# Side-chain swaps in an antibody Fv against YhcF

The starting design was an antibody Fv set against a largely helical surface of YhcF, a GntR-family transcriptional regulator from Bacillaceae. All structures and effects on binding described here were computed, not measured.

Target sequence: MGLTFDNNRPIYLQLMEYLYGQICRTDLKPGEKLPSVRELAVKVGVNPNTVSRTYMEMERKDIVVSKRGQGTFVTEDITVIQELRKKIADDKIGDFILMMNQIGLKNEEILQLMEQKMASRKEEEE

Starting design: VH: QVQLQQPGAELVRPGASVKLSCKASGYTYTSDVVNWFKQRPDQGLEWIGRIKSLIGKTHYNQKFKDKAILTVDRSSSTAYMQLSSLTSEDSAVYYCTRSPQFSFTYPDPEYWGQGTSVTVSS VL: DVVMTQTPLSLPVSLGDQASISCRSSQTLTDDDGDTDLHWYLQKPGQSPKLLIYKASNRESGVPDRFSGSGSGTDFTLKISRVEAEDLGVYFCSQDYGFAITFGGGTKLEIK

This is the structural model for those sequences.
Amino acid sequence: MGLTFDNNRPIYLQLMEYLYGQICRTDLKPGEKLPSVRELAVKVGVNPNTVSRTYMEMERKDIVVSKRGQGTFVTEDITVIQELRKKIADDKIGDFILMMNQIGLKNEEILQLMEQKMASRKEEEE
Amino acid sequence: QVQLQQPGAELVRPGASVKLSCKASGYTYTSDVVNWFKQRPDQGLEWIGRIKSLIGKTHYNQKFKDKAILTVDRSSSTAYMQLSSLTSEDSAVYYCTRSPQFSFTYPDPEYWGQGTSVTVSS
Amino acid sequence: DVVMTQTPLSLPVSLGDQASISCRSSQTLTDDDGDTDLHWYLQKPGQSPKLLIYKASNRESGVPDRFSGSGSGTDFTLKISRVEAEDLGVYFCSQDYGFAITFGGGTKLEIK
Repeated sequence: MGLTFDNNRPIYLQLMEYLYGQICRTDLKPGEKLPSVRELAVKVGVNPNTVSRTYMEMERKDIVVSKRGQGTFVTEDITVIQELRKKIADDKIGDFILMMNQIGLKNEEILQLMEQKMASRKEEEE
Repeated sequence: QVQLQQPGAELVRPGASVKLSCKASGYTYTSDVVNWFKQRPDQGLEWIGRIKSLIGKTHYNQKFKDKAILTVDRSSSTAYMQLSSLTSEDSAVYYCTRSPQFSFTYPDPEYWGQGTSVTVSS
Repeated sequence: DVVMTQTPLSLPVSLGDQASISCRSSQTLTDDDGDTDLHWYLQKPGQSPKLLIYKASNRESGVPDRFSGSGSGTDFTLKISRVEAEDLGVYFCSQDYGFAITFGGGTKLEIK
């Protein structure tokens, strides 16, 4: 039903990250209309003003386009979506490597464990 | 270390145009938002507009819409602002700033150039 | 555009004094979650502005703890508990809540 939000970060930023995932996975396709502010507020369990701010901030980043009287739409510019996905992946992988280094894993060990973990996931999905 | 290089001074004639540059070095972001500001003595700071370097999309302060044109050259990491039809009212220091377009750090980093002093002489 | 009004325009002080600068916005800068898009900058002579306080109350890295920001909605205050020579210059509040970025008119902190 709703997202669970981290108290240490603004809710609108977390909602942006949730929507970024849907856009990067193409669950929300380029050019697709996003839910209305009120619809998304109900689905996620947040104040409509928080959703409004989320959409405004996404538009400032060129990820969505607001069309007056029609609503908010995912950008049709694939370059923007590709760059967003790359940035998210770079940040998450970088954070992961730092965390593993902090507990003493060397890069070679990290790679080996990742390969093992990815193989287990593939076997489970089959 | 991130540095934004702006020319220190430009001396121009009334009615002419000038193109100001803002070149980044040590900057690791592939896409950014570049903002431009005007500062005249005793008048504080005015926001002129911004350009997002990835697709070149611009937003202007209405006051400057017919005065300034913002562009970017991604290959040289240089943003430009062209000011046209210069008058004495355009004599000011002009600053550029850069921030990453996509950042998940809080707060987003913000970098300032040292400013270009434009003097429109009679 | 959001109008930002700073007072005072000039604030003469002796070294070691407290200083207090006010900033008022023509509309709220605080969202429903309490997040506030009000920032404070210091501009020393011959330099570009430097961020001191972001989101009303958070000190930027390297900013001494004698600087503190407070306020929400439309009324904001920057305080300096003990003014030092390096604190002299012009202070600006700014907002980026809406489309446009706007600044207050500035407050010159100077030795009386």

Residues marked HC or LC belong to the binder's heavy or light chain, and unmarked residues to the target. Numbering runs sequentially along each chain, not by an antibody scheme.

HC CDR-H3 laid aromatic side chains against the target's helices, while CDR-H2 met D62 and the stretch from T79 to E83. LC CDR-L1 presented aspartates around R53, and the CDR-L3 backbone hydrogen-bonded to R60. Each design was built on, and compared with, the best so far, called the parent sequence.

## HC F104L

HC F104, in CDR-H3, rested against E17, Y20, K87 and I88. With leucine there, the design ranked higher and became the parent sequence. Leucine kept E17 and Y20, added M16, and left K87 and I88. A compact, branched side chain may have fitted this helix face more easily than a ring.

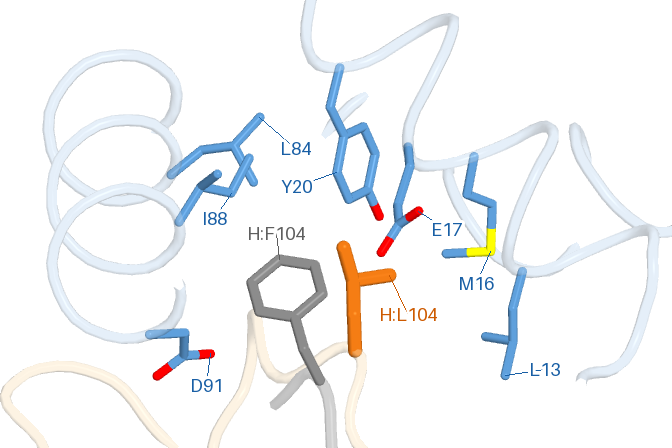
HC F104L near M16, E17 and Y20, with the old side chain gray, the new one orange and target residues blue. Only one of the repeated predictions is pictured each time, with dashes for its possible hydrogen bonds; the description keeps to bonds found in a majority of the models.

## HC S103R

The neighboring HC S103 only grazed K61 and K87. The arginine design ranked far lower and could not be placed reliably on the target. A long, positive side chain near two lysines may have brought both crowding and repulsion.

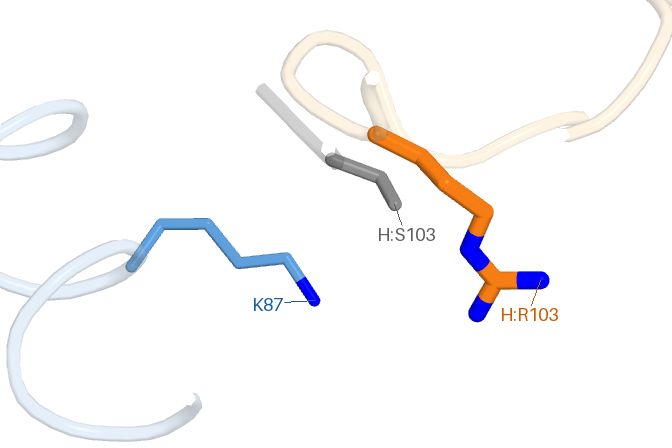
HC S103R beside target K87.

## HC L54Y and HC I55N

In CDR-H2, HC L54 lay on T79, V80 and E83, and HC I55 on D62. The double swap was expected to be a much weaker binder, and no dependable complex emerged. Either the bulkier tyrosine or the more polar asparagine could have spoiled the fit of this aliphatic pair.

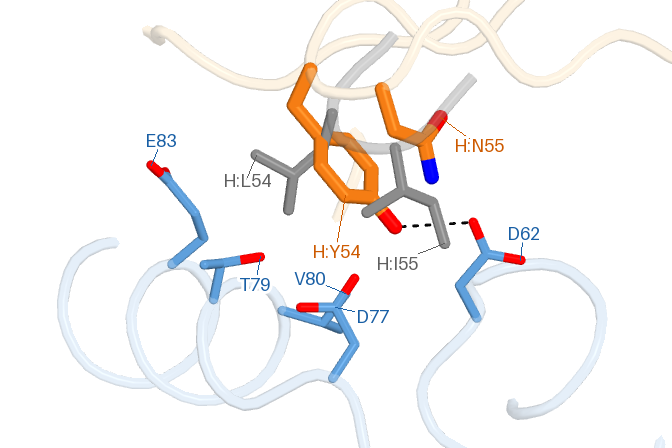
HC L54Y and I55N with D62, T79, V80 and E83.

## HC S103N and HC Y106T

HC S103 lay at the edge of contact with K61 and K87, while HC Y106 covered P10 and L13. Together the swaps ranked lower. Asparagine hydrogen-bonded to K87 and, through its backbone, to K61, but threonine made no lasting contact. The new bonds may not have repaid the lost nonpolar packing, though either swap could have been responsible.

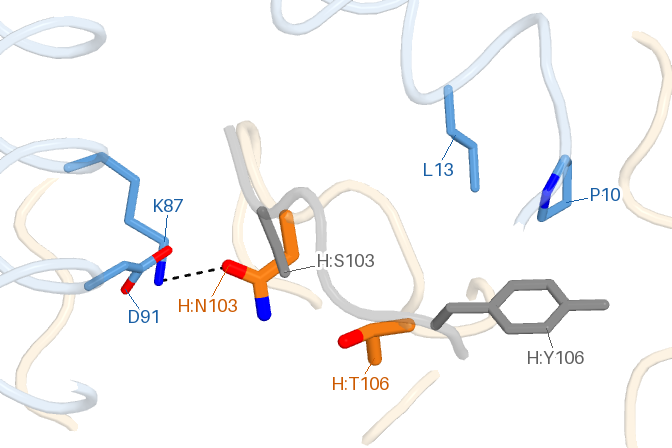
HC S103N and Y106T with P10, L13, K87 and D91.

## LC D32Q

LC D32, in CDR-L1, touched and hydrogen-bonded to N47 and N49. Glutamine left the ranking about unchanged, so the parent sequence stayed. It still lay against both asparagines but without the hydrogen bonds, suggesting that those bonds added little.

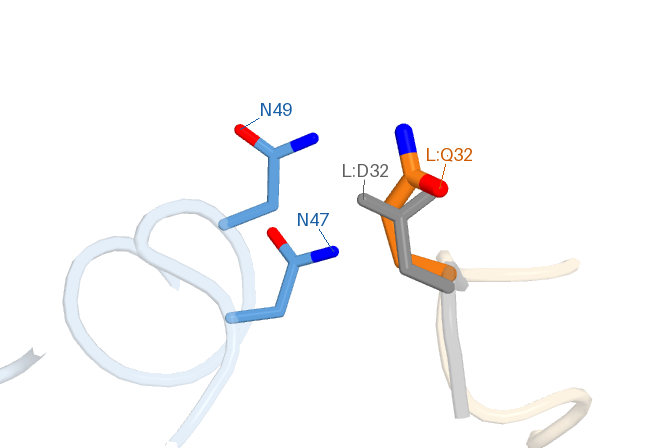
LC D32Q beside N47 and N49.

## LC Y97F and LC A100P

In CDR-L3, LC Y97 brushed R53, M56 and R60, and LC A100 had no consistent target contact. This design was expected to be a stronger binder, and both swaps were carried forward. Phenylalanine settled against R53, with a backbone hydrogen bond to R60, while proline stayed clear of the target. Better ring packing on arginine or a stiffer loop could explain the gain.

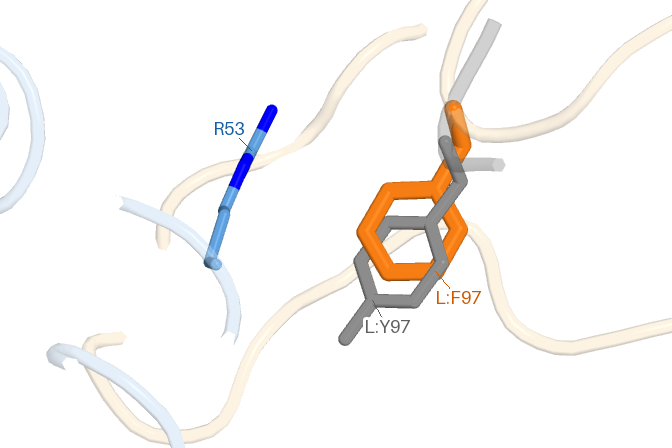
LC Y97F beside R53.

## HC P100R

HC P100, in CDR-H3, sat against K87. Arginine sent the design far down the ranking, and its position on the target became uncertain. The swap removed a backbone constraint and put positive charge near a lysine, either of which might have unsettled the loop.

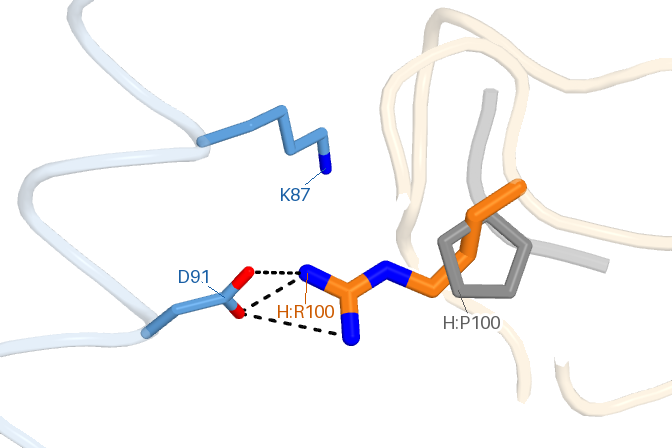
HC P100R with K87 and D91.

## HC Y29N and LC D96G

HC Y29, in CDR-H1, leaned on K87, and LC D96, in CDR-L3, skimmed R60. The design ranked about level with the parent sequence and was not kept. Asparagine hardly reached K87, glycine made a backbone hydrogen bond to R60, and LC D37 lost its salt bridge to R53. The lost contacts may have been minor, or offset by the new bond.

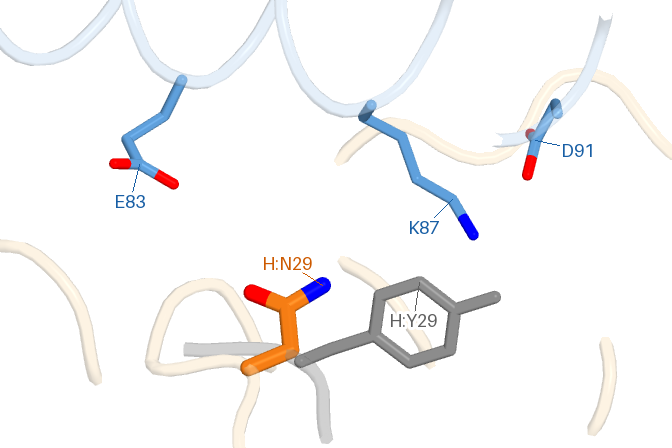
HC Y29N with E83, K87 and D91.

## HC F102L and LC F99H

HC F102 nestled among I63, V80, E83, L84 and K87, and LC F99 lay against R60. A much weaker binder was expected from this pair, for which no trustworthy arrangement was found. Leucine may have underfilled the largely nonpolar pocket, or histidine may have been a poorer partner for arginine.

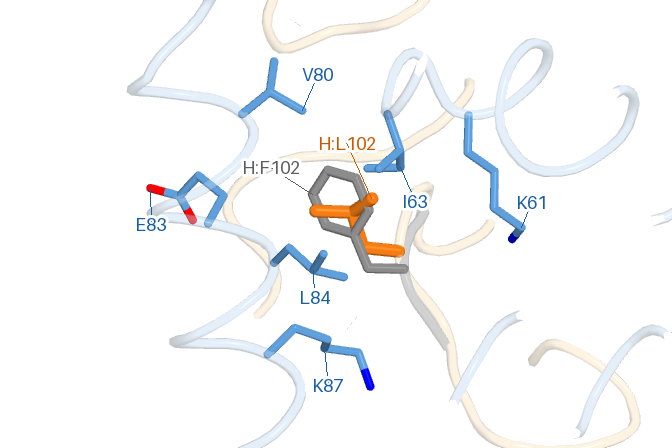
HC F102L among I63, V80, E83, L84 and K87.

## LC D35E and LC F99Y

LC D35 touched P10 and formed a salt bridge with R53, while LC F99 rested on R60. The ranking barely moved, and neither swap was retained. Glutamate kept P10 but lost the salt bridge, and tyrosine stayed on R60. Other nearby aspartates probably satisfied R53.

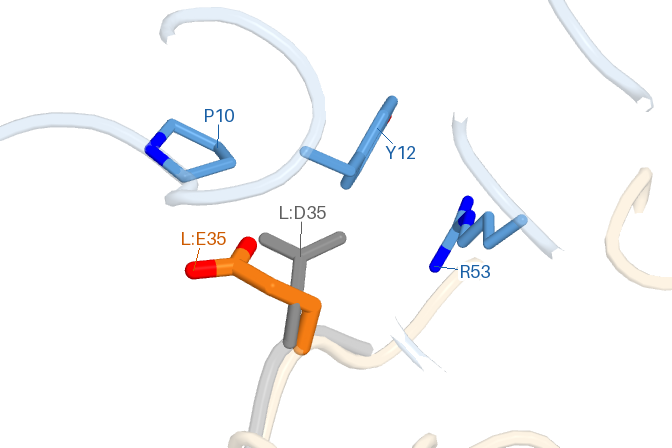
LC D35E with P10, Y12 and R53.

## HC S103Y

HC S103, with its faint contacts to K61 and K87, next became tyrosine. The design ranked far lower. The ring only brushed those lysines and D91, so the contacts did not explain the drop. Every larger residue tried here appeared in a lower-ranked design, suggesting that the loop favored a small one.

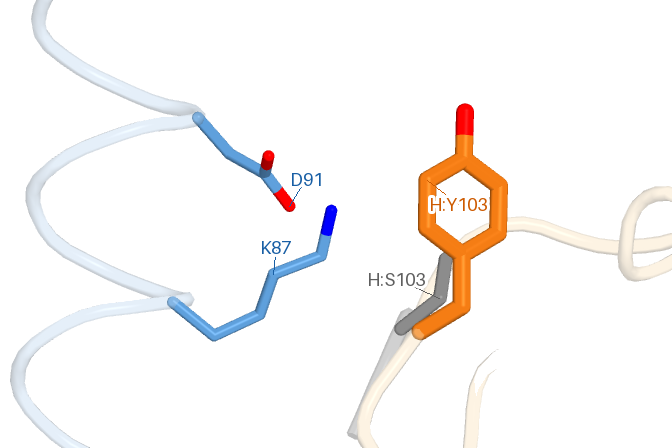
HC S103Y near K87 and D91.

## LC P100S and LC I101V

Neither LC P100 nor LC I101 held a steady contact with the target. Their replacements ranked much the same and were set aside. Both also stayed off the target, although the backbone bond to R60 shifted from LC F97 to LC G98. Proline thus seemed dispensable, hinting that LC Y97F had supplied the earlier gain.

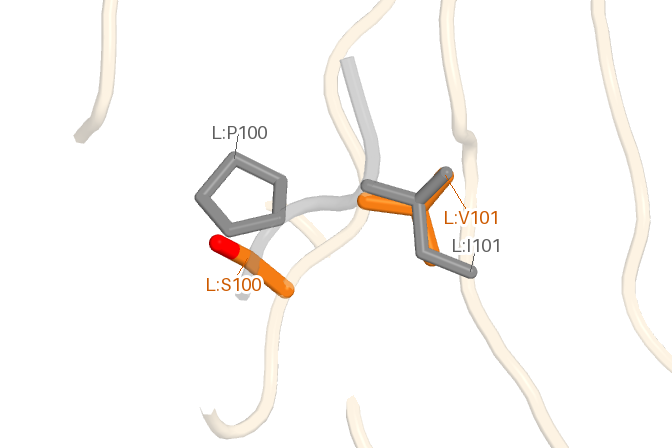
LC P100S and I101V, with no target residue near enough to draw.

## HC Y106W

HC Y106 lay across P10 and L13. Tryptophan was expected to give neither a stronger nor a weaker binder, and tyrosine stayed. The larger ring touched R9 and P10 but left L13, apparently trading one contact for another.

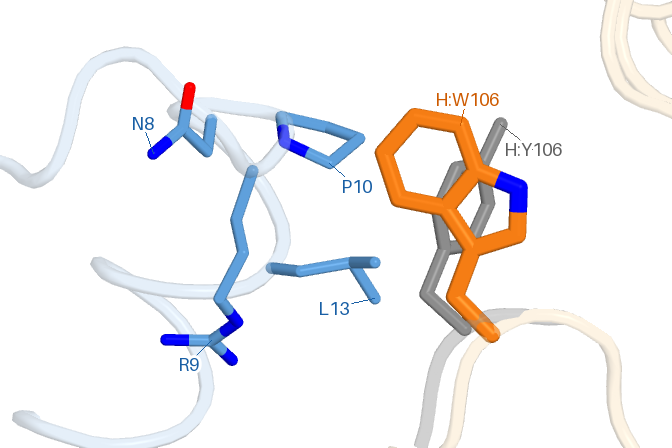
HC Y106W with R9, P10 and L13.

## HC L104F and LC K55R

HC L104 contacted E17 and Y20. LC K55, in CDR-L2, hydrogen-bonded to Y12 and sat near the like charge of R53. The pair ranked alongside the parent sequence without replacing it. Phenylalanine added K87, I88 and D91, while arginine reproduced the lysine's contacts. Leucine's earlier advantage may have depended on context, or been offset by the second swap.

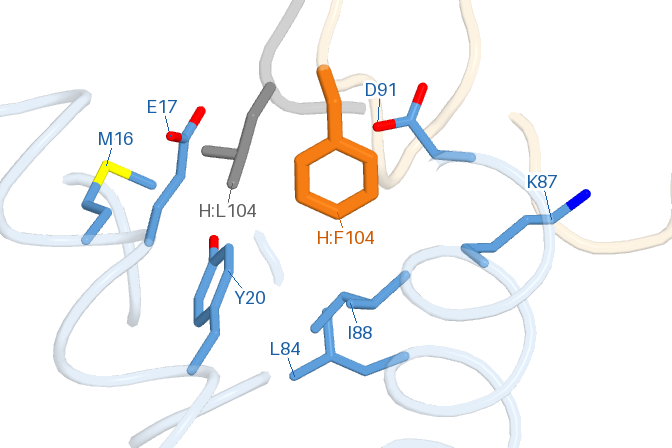
HC L104F with E17, Y20, K87, I88 and D91.

## HC K52S and HC Y106P

HC K52, in CDR-H2, formed a salt bridge with D62 and a hydrogen bond to the R60 backbone, while HC Y106 covered P10 and L13. This design ranked higher and became the parent sequence. Serine scarcely reached D62, proline kept L13, and HC R50 now lay against R60. HC K57 still paired with D62, so the lost lysine may have been redundant, and proline may have steadied CDR-H3. Neither swap was tested alone.

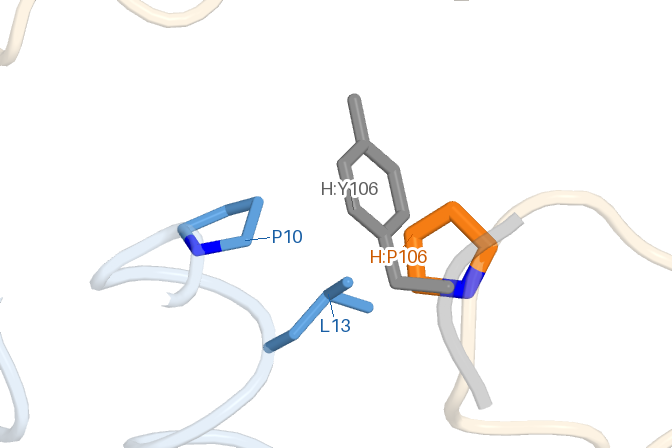
HC Y106P with P10 and L13.

## HC L104W and LC D31Q

HC L104 rested on M16, E17 and Y20, and LC D31 lay against R53 in a salt bridge. The result was expected to be a much weaker binder. Tryptophan left M16 and E17, kept Y20, and reached L84, K87, I88 and D91, hydrogen-bonding to the last. Glutamine touched R53 without the salt bridge, and CDR-L1 lost contacts with P10, I11 and T50. Either the redirected bulk or the missing charge could have been the cause.

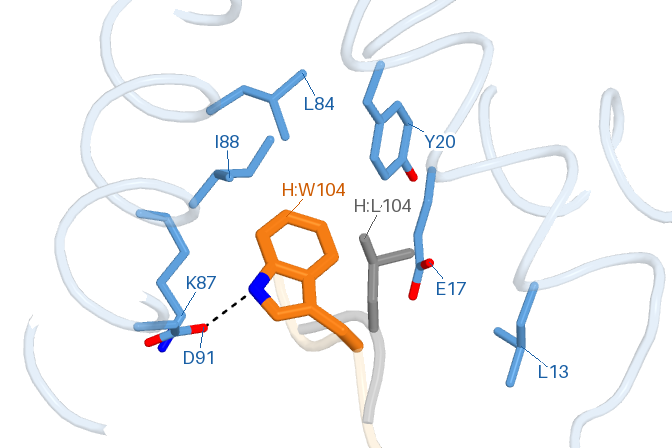
HC L104W with Y20, L84, K87, I88 and D91.

## The best design

The best design carried HC K52S, HC F104L, HC Y106P, LC Y97F and LC A100P. It ranked far higher than the start, and its predicted interface was moderately confident.

Final sequence: VH: QVQLQQPGAELVRPGASVKLSCKASGYTYTSDVVNWFKQRPDQGLEWIGRISSLIGKTHYNQKFKDKAILTVDRSSSTAYMQLSSLTSEDSAVYYCTRSPQFSLTPPDPEYWGQGTSVTVSS VL: DVVMTQTPLSLPVSLGDQASISCRSSQTLTDDDGDTDLHWYLQKPGQSPKLLIYKASNRESGVPDRFSGSGSGTDFTLKISRVEAEDLGVYFCSQDFGFPITFGGGTKLEIK

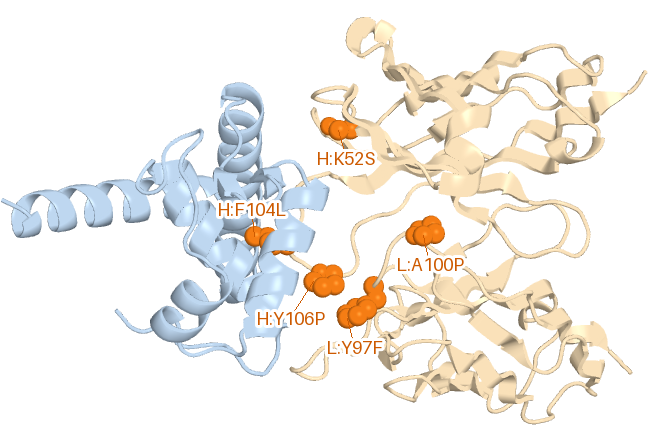
The final complex, with the target pale blue, the binder pale orange and the changed side chains as orange spheres.

## What this target wanted from a binder

The predictions favored a nonpolar CDR-H3, with phenylalanine at HC 102 among I63, V80 and L84, and leucine at HC 104 on M16, E17 and Y20. Proline suited HC 100, and a small serine suited HC 103. HC 106 did not need an aromatic ring, as proline on L13 served in the best design.

Around this core, they favored aliphatic HC L54 and HC I55, with HC K57 pairing with D62. On the light chain, they favored aspartates around R53 and aromatic rings at LC 97 and LC 99 against R53 and R60. The salt bridges from LC D35 and LC D37 each appeared dispensable, while that from LC D31 remained a possible requirement.

The clearest swaps to avoid were arginine at HC 100 or HC 103 and tyrosine at HC 103, all near K87. Tryptophan at HC 104 and leucine at HC 102 were also suspect, though each was tried only with a second swap. Extra contacts alone did not reliably improve predicted binding.